# Side-chain changes in a minibinder against a YbaK domain

The binder covered a surface of the target where exposed hydrophobic strand residues lie between basic side chains and a loop with accessible backbone groups. The target was a YbaK/aminoacyl-tRNA synthetase-associated domain-containing protein from the Patescibacteria group. All structures and binding outcomes described here were computed, not measured.

Target sequence: MNVEEFLKSKGVDYILHEHPAVYTCGEAEEYNKNIPGIAAKNLFLRDKKGTRYFLVVSPAKKQIDLKKFAQLAEVNKVTFASKETLEGKLGLAAGAVSPFGLLNDTDKEVELFIDEEIYNADIVSFHPNINTATLELSKDMFRKFLEVIERKFKIIGL

Starting 84-residue binder: MIRVYRDYIEIDINGKKARLPRKADDYREIGNVWFGWEGDELTVVVVLGGELIYAVFDFSDDSPDLEAVRREILDMLREYGVIQ

Modelled complex:
């Protein structure tokens, strides 16, 4: 599903930034300096049984304790979901992981967890399922996005 | 520096150090890279610009090729600019 078409149809405003694909950590750090707002990272995790899947959105600089996250998600243990599962559920062929990938989770199987720092940030930015663009959203527009996708989510302190 | 042993991995990425025993069966974030054991599998994930780049290594054999695992990890870290 096209992210920009969806956002426009739901009245979610954003600023589009187009850029070359980023292939190294140095390039990523340099580009993040030029985009306003808190830099985020997105982890795609699963429980041990492979029956529950989690998209975790956190500040990029925040160290994450997966044991603490497992307790918050009420599972014994989490691990990274496979690349194939990520591509299948979020529609991302070598693409950027972001909350916009949830538009491709039509069965609503992926549970969304958002760090409170991200939820409360004045500006957030994410790739729109391609790594050559970044969408910048205000706090109000990101929260509107979360509402219009009609998904449950949890705000957590990581 | 990456050192791979049958029962643990030692990690030093740009001065950030960890030792991750296979039996601990957990994950550590070192910089923008995750290392973790799940049973007999060692998983390495580089987090890059919103992307997740995976390598998975199977240690279920009695004699895994530890040097090959080490080299593959180092090649991955260099390819994505985590280390020089």
């Amino acid at each position: 599903m096209n992210v920009e078409e969806f956002l426009k149809s739901k009245g979610v405003d954003y600023i589009l930034h187009e850029h070359p694909a980023v292939y190294t950590c140095g390039e990523a750090e340099e580009y993040n300096k030029n985009i306003p707002g808190i830099a985020a990272k997105n982890l795609f995790l699963r429980d041990k049984k492979g029956t529950r899947y989690f998209l975790v959105v956190s500040p990029a600089k925040k160290q994450i304790d997966l044991k603490k996250f497992a307790q918050l998600a009420e599972v014994n243990k989490v691990t990274f979901a496979s690349k194939e599962t990520l591509e299948g559920k979020l529609g991302l062929a070598a693409g950027a992981v972001s909350p916009f990938g949830l538009l491709n989770d039509t069965d609503k199987e992926v549970e969304l967890f958002i760090d409170e720092e991200i939820y409360n940030a004045d500006i957030v930015s994410f790739h729109p399922n391609i790594n050559t663009a970044t969408l910048e959203l205000s706090k109000d527009m990101f929260r509107k996005f979360l509402e219009v996708i009609e998904r449950k989510f949890k705000i957590i302190g990581l | 520096m990456i050192r791979v042993y049958r029962d643990y991995i030692e990690i030093d990425i740009n001065g950030k150090k960890a030792r991750l025993p296979r039996k601990a069966d957990d994950y550590r974030e070192i910089g923008n890279v995750w290392f973790g054991w799940e049973g007999d599998e060692l998983t390495v994930v580089v987090v890059l610009g919103g992307e997740l780049i995976y390598a998975v290594f199977d240690f279920s054999d009695d004699s895994p090729d530890l040097e090959a695992v080490r080299r593959e990890i180092l090649d991955m870290l260099r390819e994505y600019g985590v280390i020089q």

At the outset, binder Y27, W34, V45 and L52 covered a patch formed by target L43, I64, L66, F80 and V97, while acidic binder residues paired with target K41, R46, K67 and K77. Each variant was made from the current lead, initially this starting design, and compared with it. All mutations are in the binder.

## The hydrophobic patch and its basic rim

With Y27A and L52M in place, predicted binding fell sharply. The tyrosine had packed against target L66, T79 and F80 and hydrogen-bonded to T79, whereas alanine only grazed L66. Methionine kept the leucine's contacts and added target F44, F80 and G95, although binder E51 lost its hydrogen bond to target N131. Removing the aromatic ring was the likelier cost.

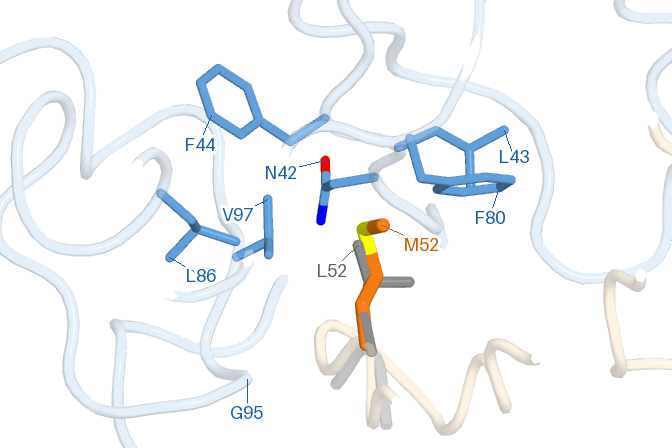
L52M near target L43, F44, F80 and V97, with the old side chain gray, the new one orange and target residues blue. These views use one predicted model apiece and draw its polar contacts as dashes; the description keeps to bonds found in a majority of the models.

The E38D/G49A variant was predicted to bind better and became the current lead. The shorter aspartate gave up a hydrogen bond to target T79 but formed salt bridges with both R46 and K48, where glutamate had reached only R46. In a binder loop, A49 packed against target V22 and made a backbone hydrogen bond to H127, where glycine had made no stable contact. Either mutation could have helped.

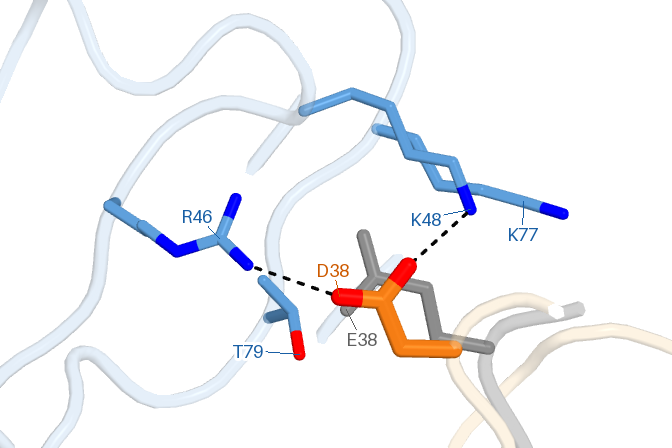
E38D beside target R46, K48 and T79.

Binding was evaluated for D38Y with Y54F, which greatly hurt the prediction. The mutations removed the charge paired with target R46 and K48 and the hydroxyl that had bonded to the backbone of target A81. The complex could not be modelled reliably, leaving the new contacts unknown.

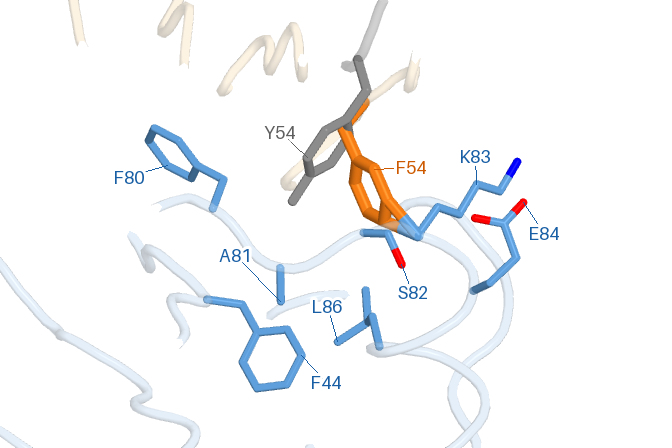
Y54F near target A81, S82 and K83.

## The glycine loop and adjoining strands

The A49H/E51G variant's predicted affinity decreased. Histidine kept the backbone bond to target H127 and gained a bond to the A40 backbone, but left V22. Glycine gave up the glutamate's packing and hydrogen bonds with target G95 and N131. New contacts from binder V47 and G50 apparently did not compensate.

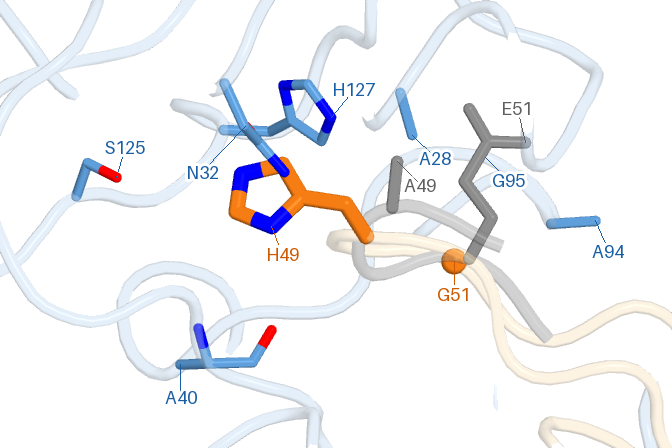
A49H and E51G near target A40, G95 and H127.

With A24S and L52V in place, modelled binding dropped steeply. S24 gained a backbone hydrogen bond to target K77, but the shorter valine no longer packed against target L43 and V97, probably leaving that hydrophobic site underfilled. Binder D25 and D38 also lost salt bridges to target K48 and R46, respectively.

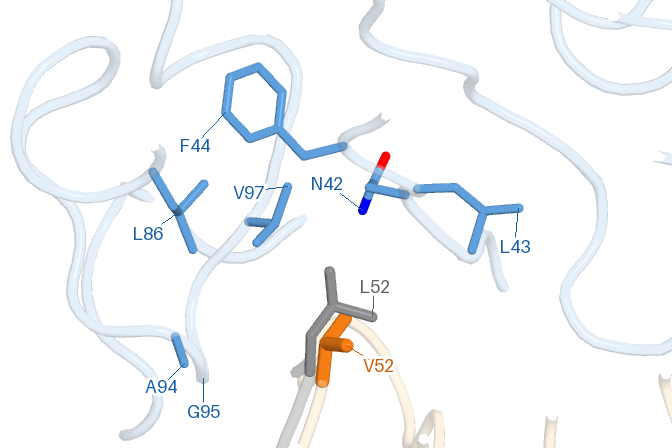
L52V near target N42, L43, G95 and V97.

The W34F/E79K variant was expected to bind better and replaced the current lead. Phenylalanine retained packing against target L43, L66 and F80, though not I64. Nearby, binder V47 gained contact with target K41, and binder L52 with target F44 and F80, suggesting that the smaller ring let its neighbors settle closer. Binder position 79, in the helix, only brushed target Y23 and T24 with either residue, but a contribution from its charge reversal could not be excluded.

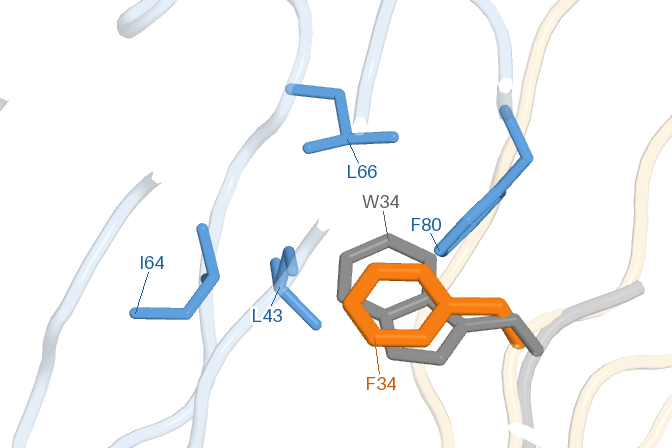
W34F among target L43, I64, L66 and F80.

## The center of the binder's sheet

Evaluated alone, G36Q hurt predicted binding. Glycine had made no lasting contact, while glutamine packed against target F80 and hydrogen-bonded to its backbone. However, binder Y27 exchanged its bond to target T79 for one to the L66 backbone, and binder A24 and D26 lost contacts with target K77 and K67. The added bulk seemed to displace established interactions.

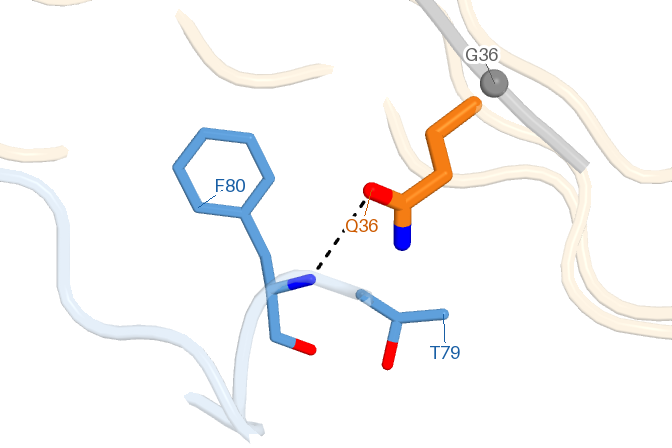
G36Q beside target T79 and F80.

The computed affinity of the D38H/L52F variant decreased greatly. Histidine packed against target K48 but formed neither of the aspartate's salt bridges. Phenylalanine reached the same hydrophobic residues as leucine but lost the backbone bond to target G95, and binder V47 and Y54 lost packing against target K41 and K83. Both the missing charge and the bulkier ring were plausible causes.

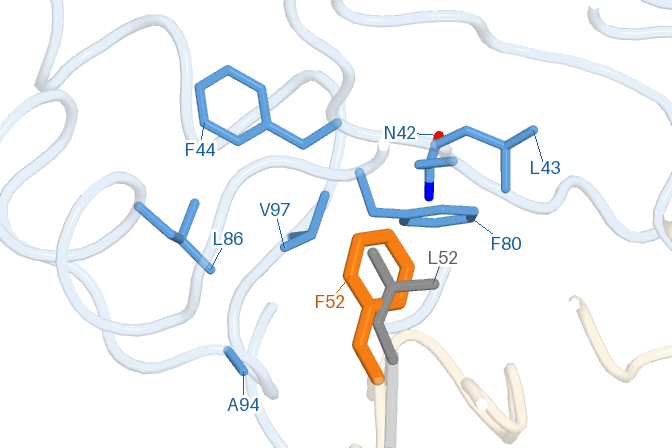
L52F among target L43, F44, F80 and V97.

## Around target K41 and the flanking contacts

With G31N and E51Q in place, predicted binding rose, and both were carried forward. N31 made no persistent contact, and Q51 packed against target G95 as glutamate had. The neighboring binder residue N32 gained a hydrogen bond to target K41, perhaps through a change in loop shape. The mutated residues' own contacts did not explain the gain.

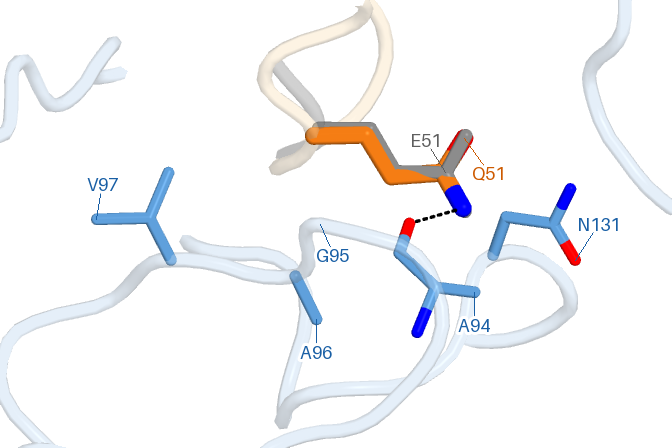
E51Q near target G95, A96 and N131.

The V47K variant was predicted to bind far worse. Valine had packed against target K41 and L43, which lysine scarcely reached. Binder N32 lost its bond to target K41, and binder L52 lost packing against target L43 and F44. A long, positive side chain probably suited neither the hydrophobic surface nor the adjacent lysine.

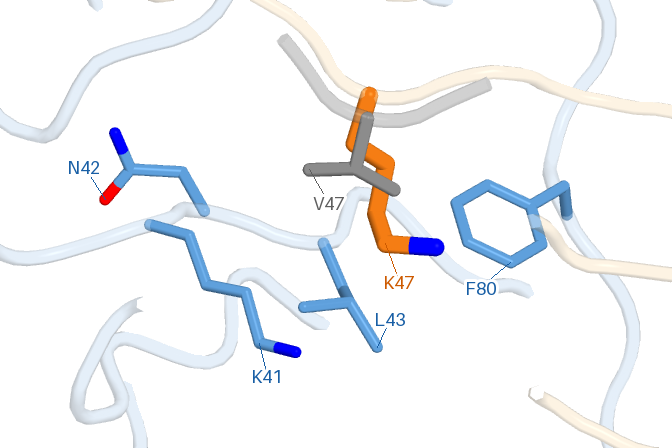
V47K beside target K41 and L43.

Binding was next computed for I30A with F34Y, which hurt it severely. Position 30 had little target contact before or after. Tyrosine preserved the phenylalanine's packing and added a hydrogen bond to target K41, but binder D26 lost its salt bridge to target K67 and binder Y27 lost contact with target L66. The new hydroxyl may have shifted the binder, or removing isoleucine may have loosened its fold.

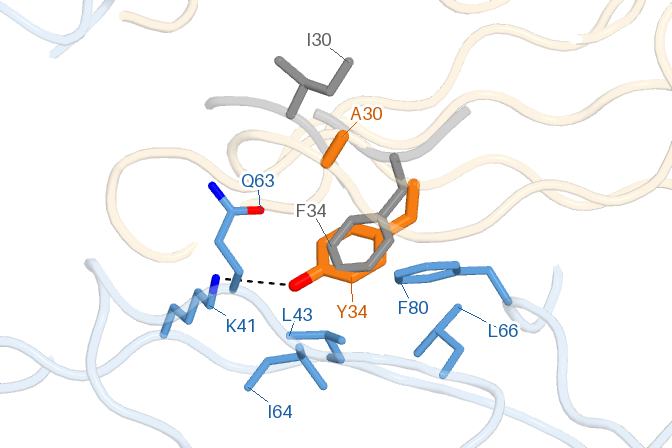
F34Y and I30A near target K41, L43, Q63 and L66.

## The flanks of target F80 and the outer loops

The Y27Q/D38R variant's expected affinity fell substantially. Glutamine kept the contacts with target L66 and T79, including the hydrogen bond, but lost F80. Arginine replaced the salt bridges at position 38 with a positive charge near target R46, which was probably repulsive. Binder D26 also lost its pairing with target K67.

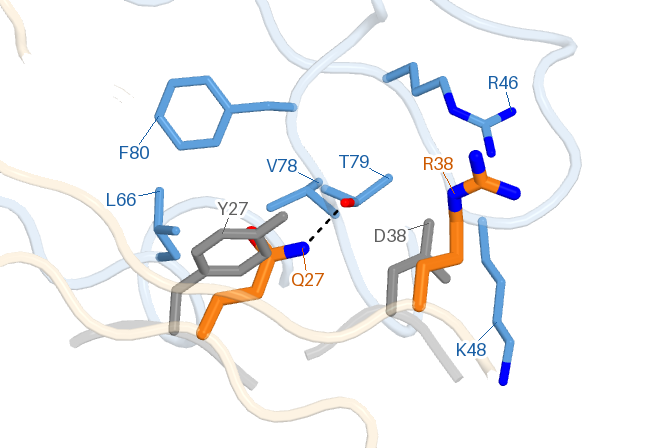
Y27Q and D38R near target R46, K48, L66, T79 and F80.

With A49Q and L52M in place, modelled binding declined. Methionine reproduced the leucine's contacts. Glutamine hydrogen-bonded to target H127 and packed against A28 but, like histidine earlier, abandoned V22. This suggested that a small residue fitted position 49 better, although a cost from the more flexible methionine remained possible.

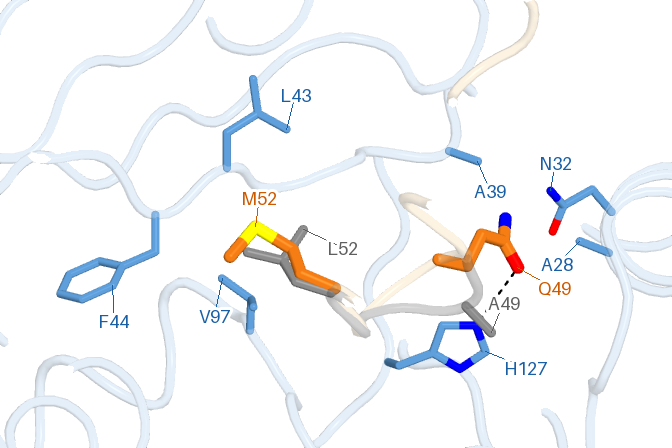
L52M and A49Q near target A28, L43, V97 and H127.

The T43K variant was predicted to bind better and became the current lead. Threonine had made no sustained contact, whereas lysine hydrogen-bonded to the backbone of target F80. That bond apparently outweighed the like charge of nearby target R46. Unlike G36Q, this mutation reached the F80 backbone without evident losses elsewhere.

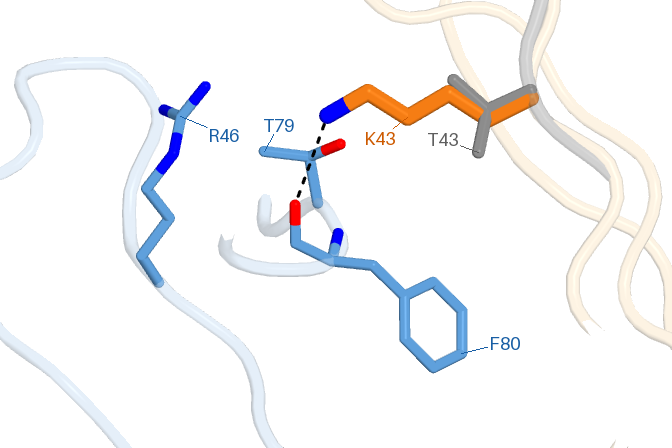
T43K near target R46, T79 and F80.

Evaluation of D26Y with V47P showed weaker predicted binding. Tyrosine still packed against target K67 but could not form the salt bridge. Proline kept contact with target L43 and lost K41, and its lack of an amide hydrogen may have disturbed the binder's strand.

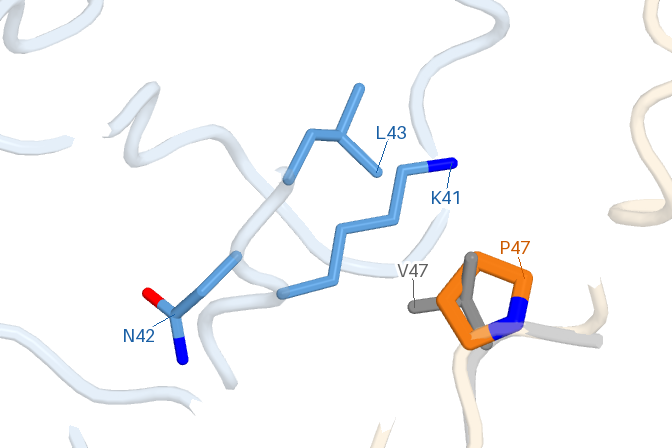
V47P beside target K41 and L43.

## The resulting interface

The best design overall carried G31N, W34F, E38D, T43K, G49A, E51Q and E79K. It was predicted to bind far better than the starting design, with a confidently modelled interface.

Final binder: MIRVYRDYIEIDINGKKARLPRKADDYREINNVFFGWDGDELKVVVVLAGQLIYAVFDFSDDSPDLEAVRREILDMLRKYGVIQ

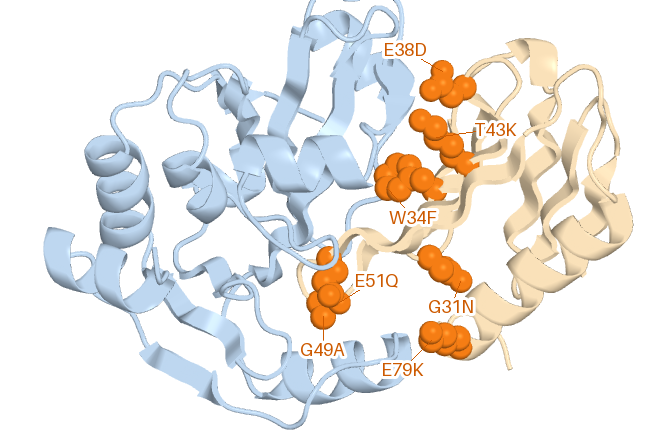
The final complex, with the target pale blue, the binder pale orange and side chains that differ from the start as orange spheres.

The predictions favored covering the target's hydrophobic patch with binder Y27, F34, V45, V47 and L52: aromatic rings at 27 and 34, compact aliphatic residues at 45 and 47, and leucine at 52. Around it, they favored acidic binder residues at 26, 29 and 38, facing target K67, K41 and the R46/K48 pair. Binder K43 and Y54 supplied hydrogen bonds to the target backbone at F80 and A81, and a small residue at binder position 49 fitted against target V22 and H127.

The clearest changes to avoid, each tested alone, were glutamine in place of binder G36 and lysine at 47. Every variant that removed the acid at 38 or replaced Y27 or L52 also had weaker predicted binding, though each carried a second mutation. Across this surface, the predictions tended to favor new contacts that left the existing packing and salt bridges intact.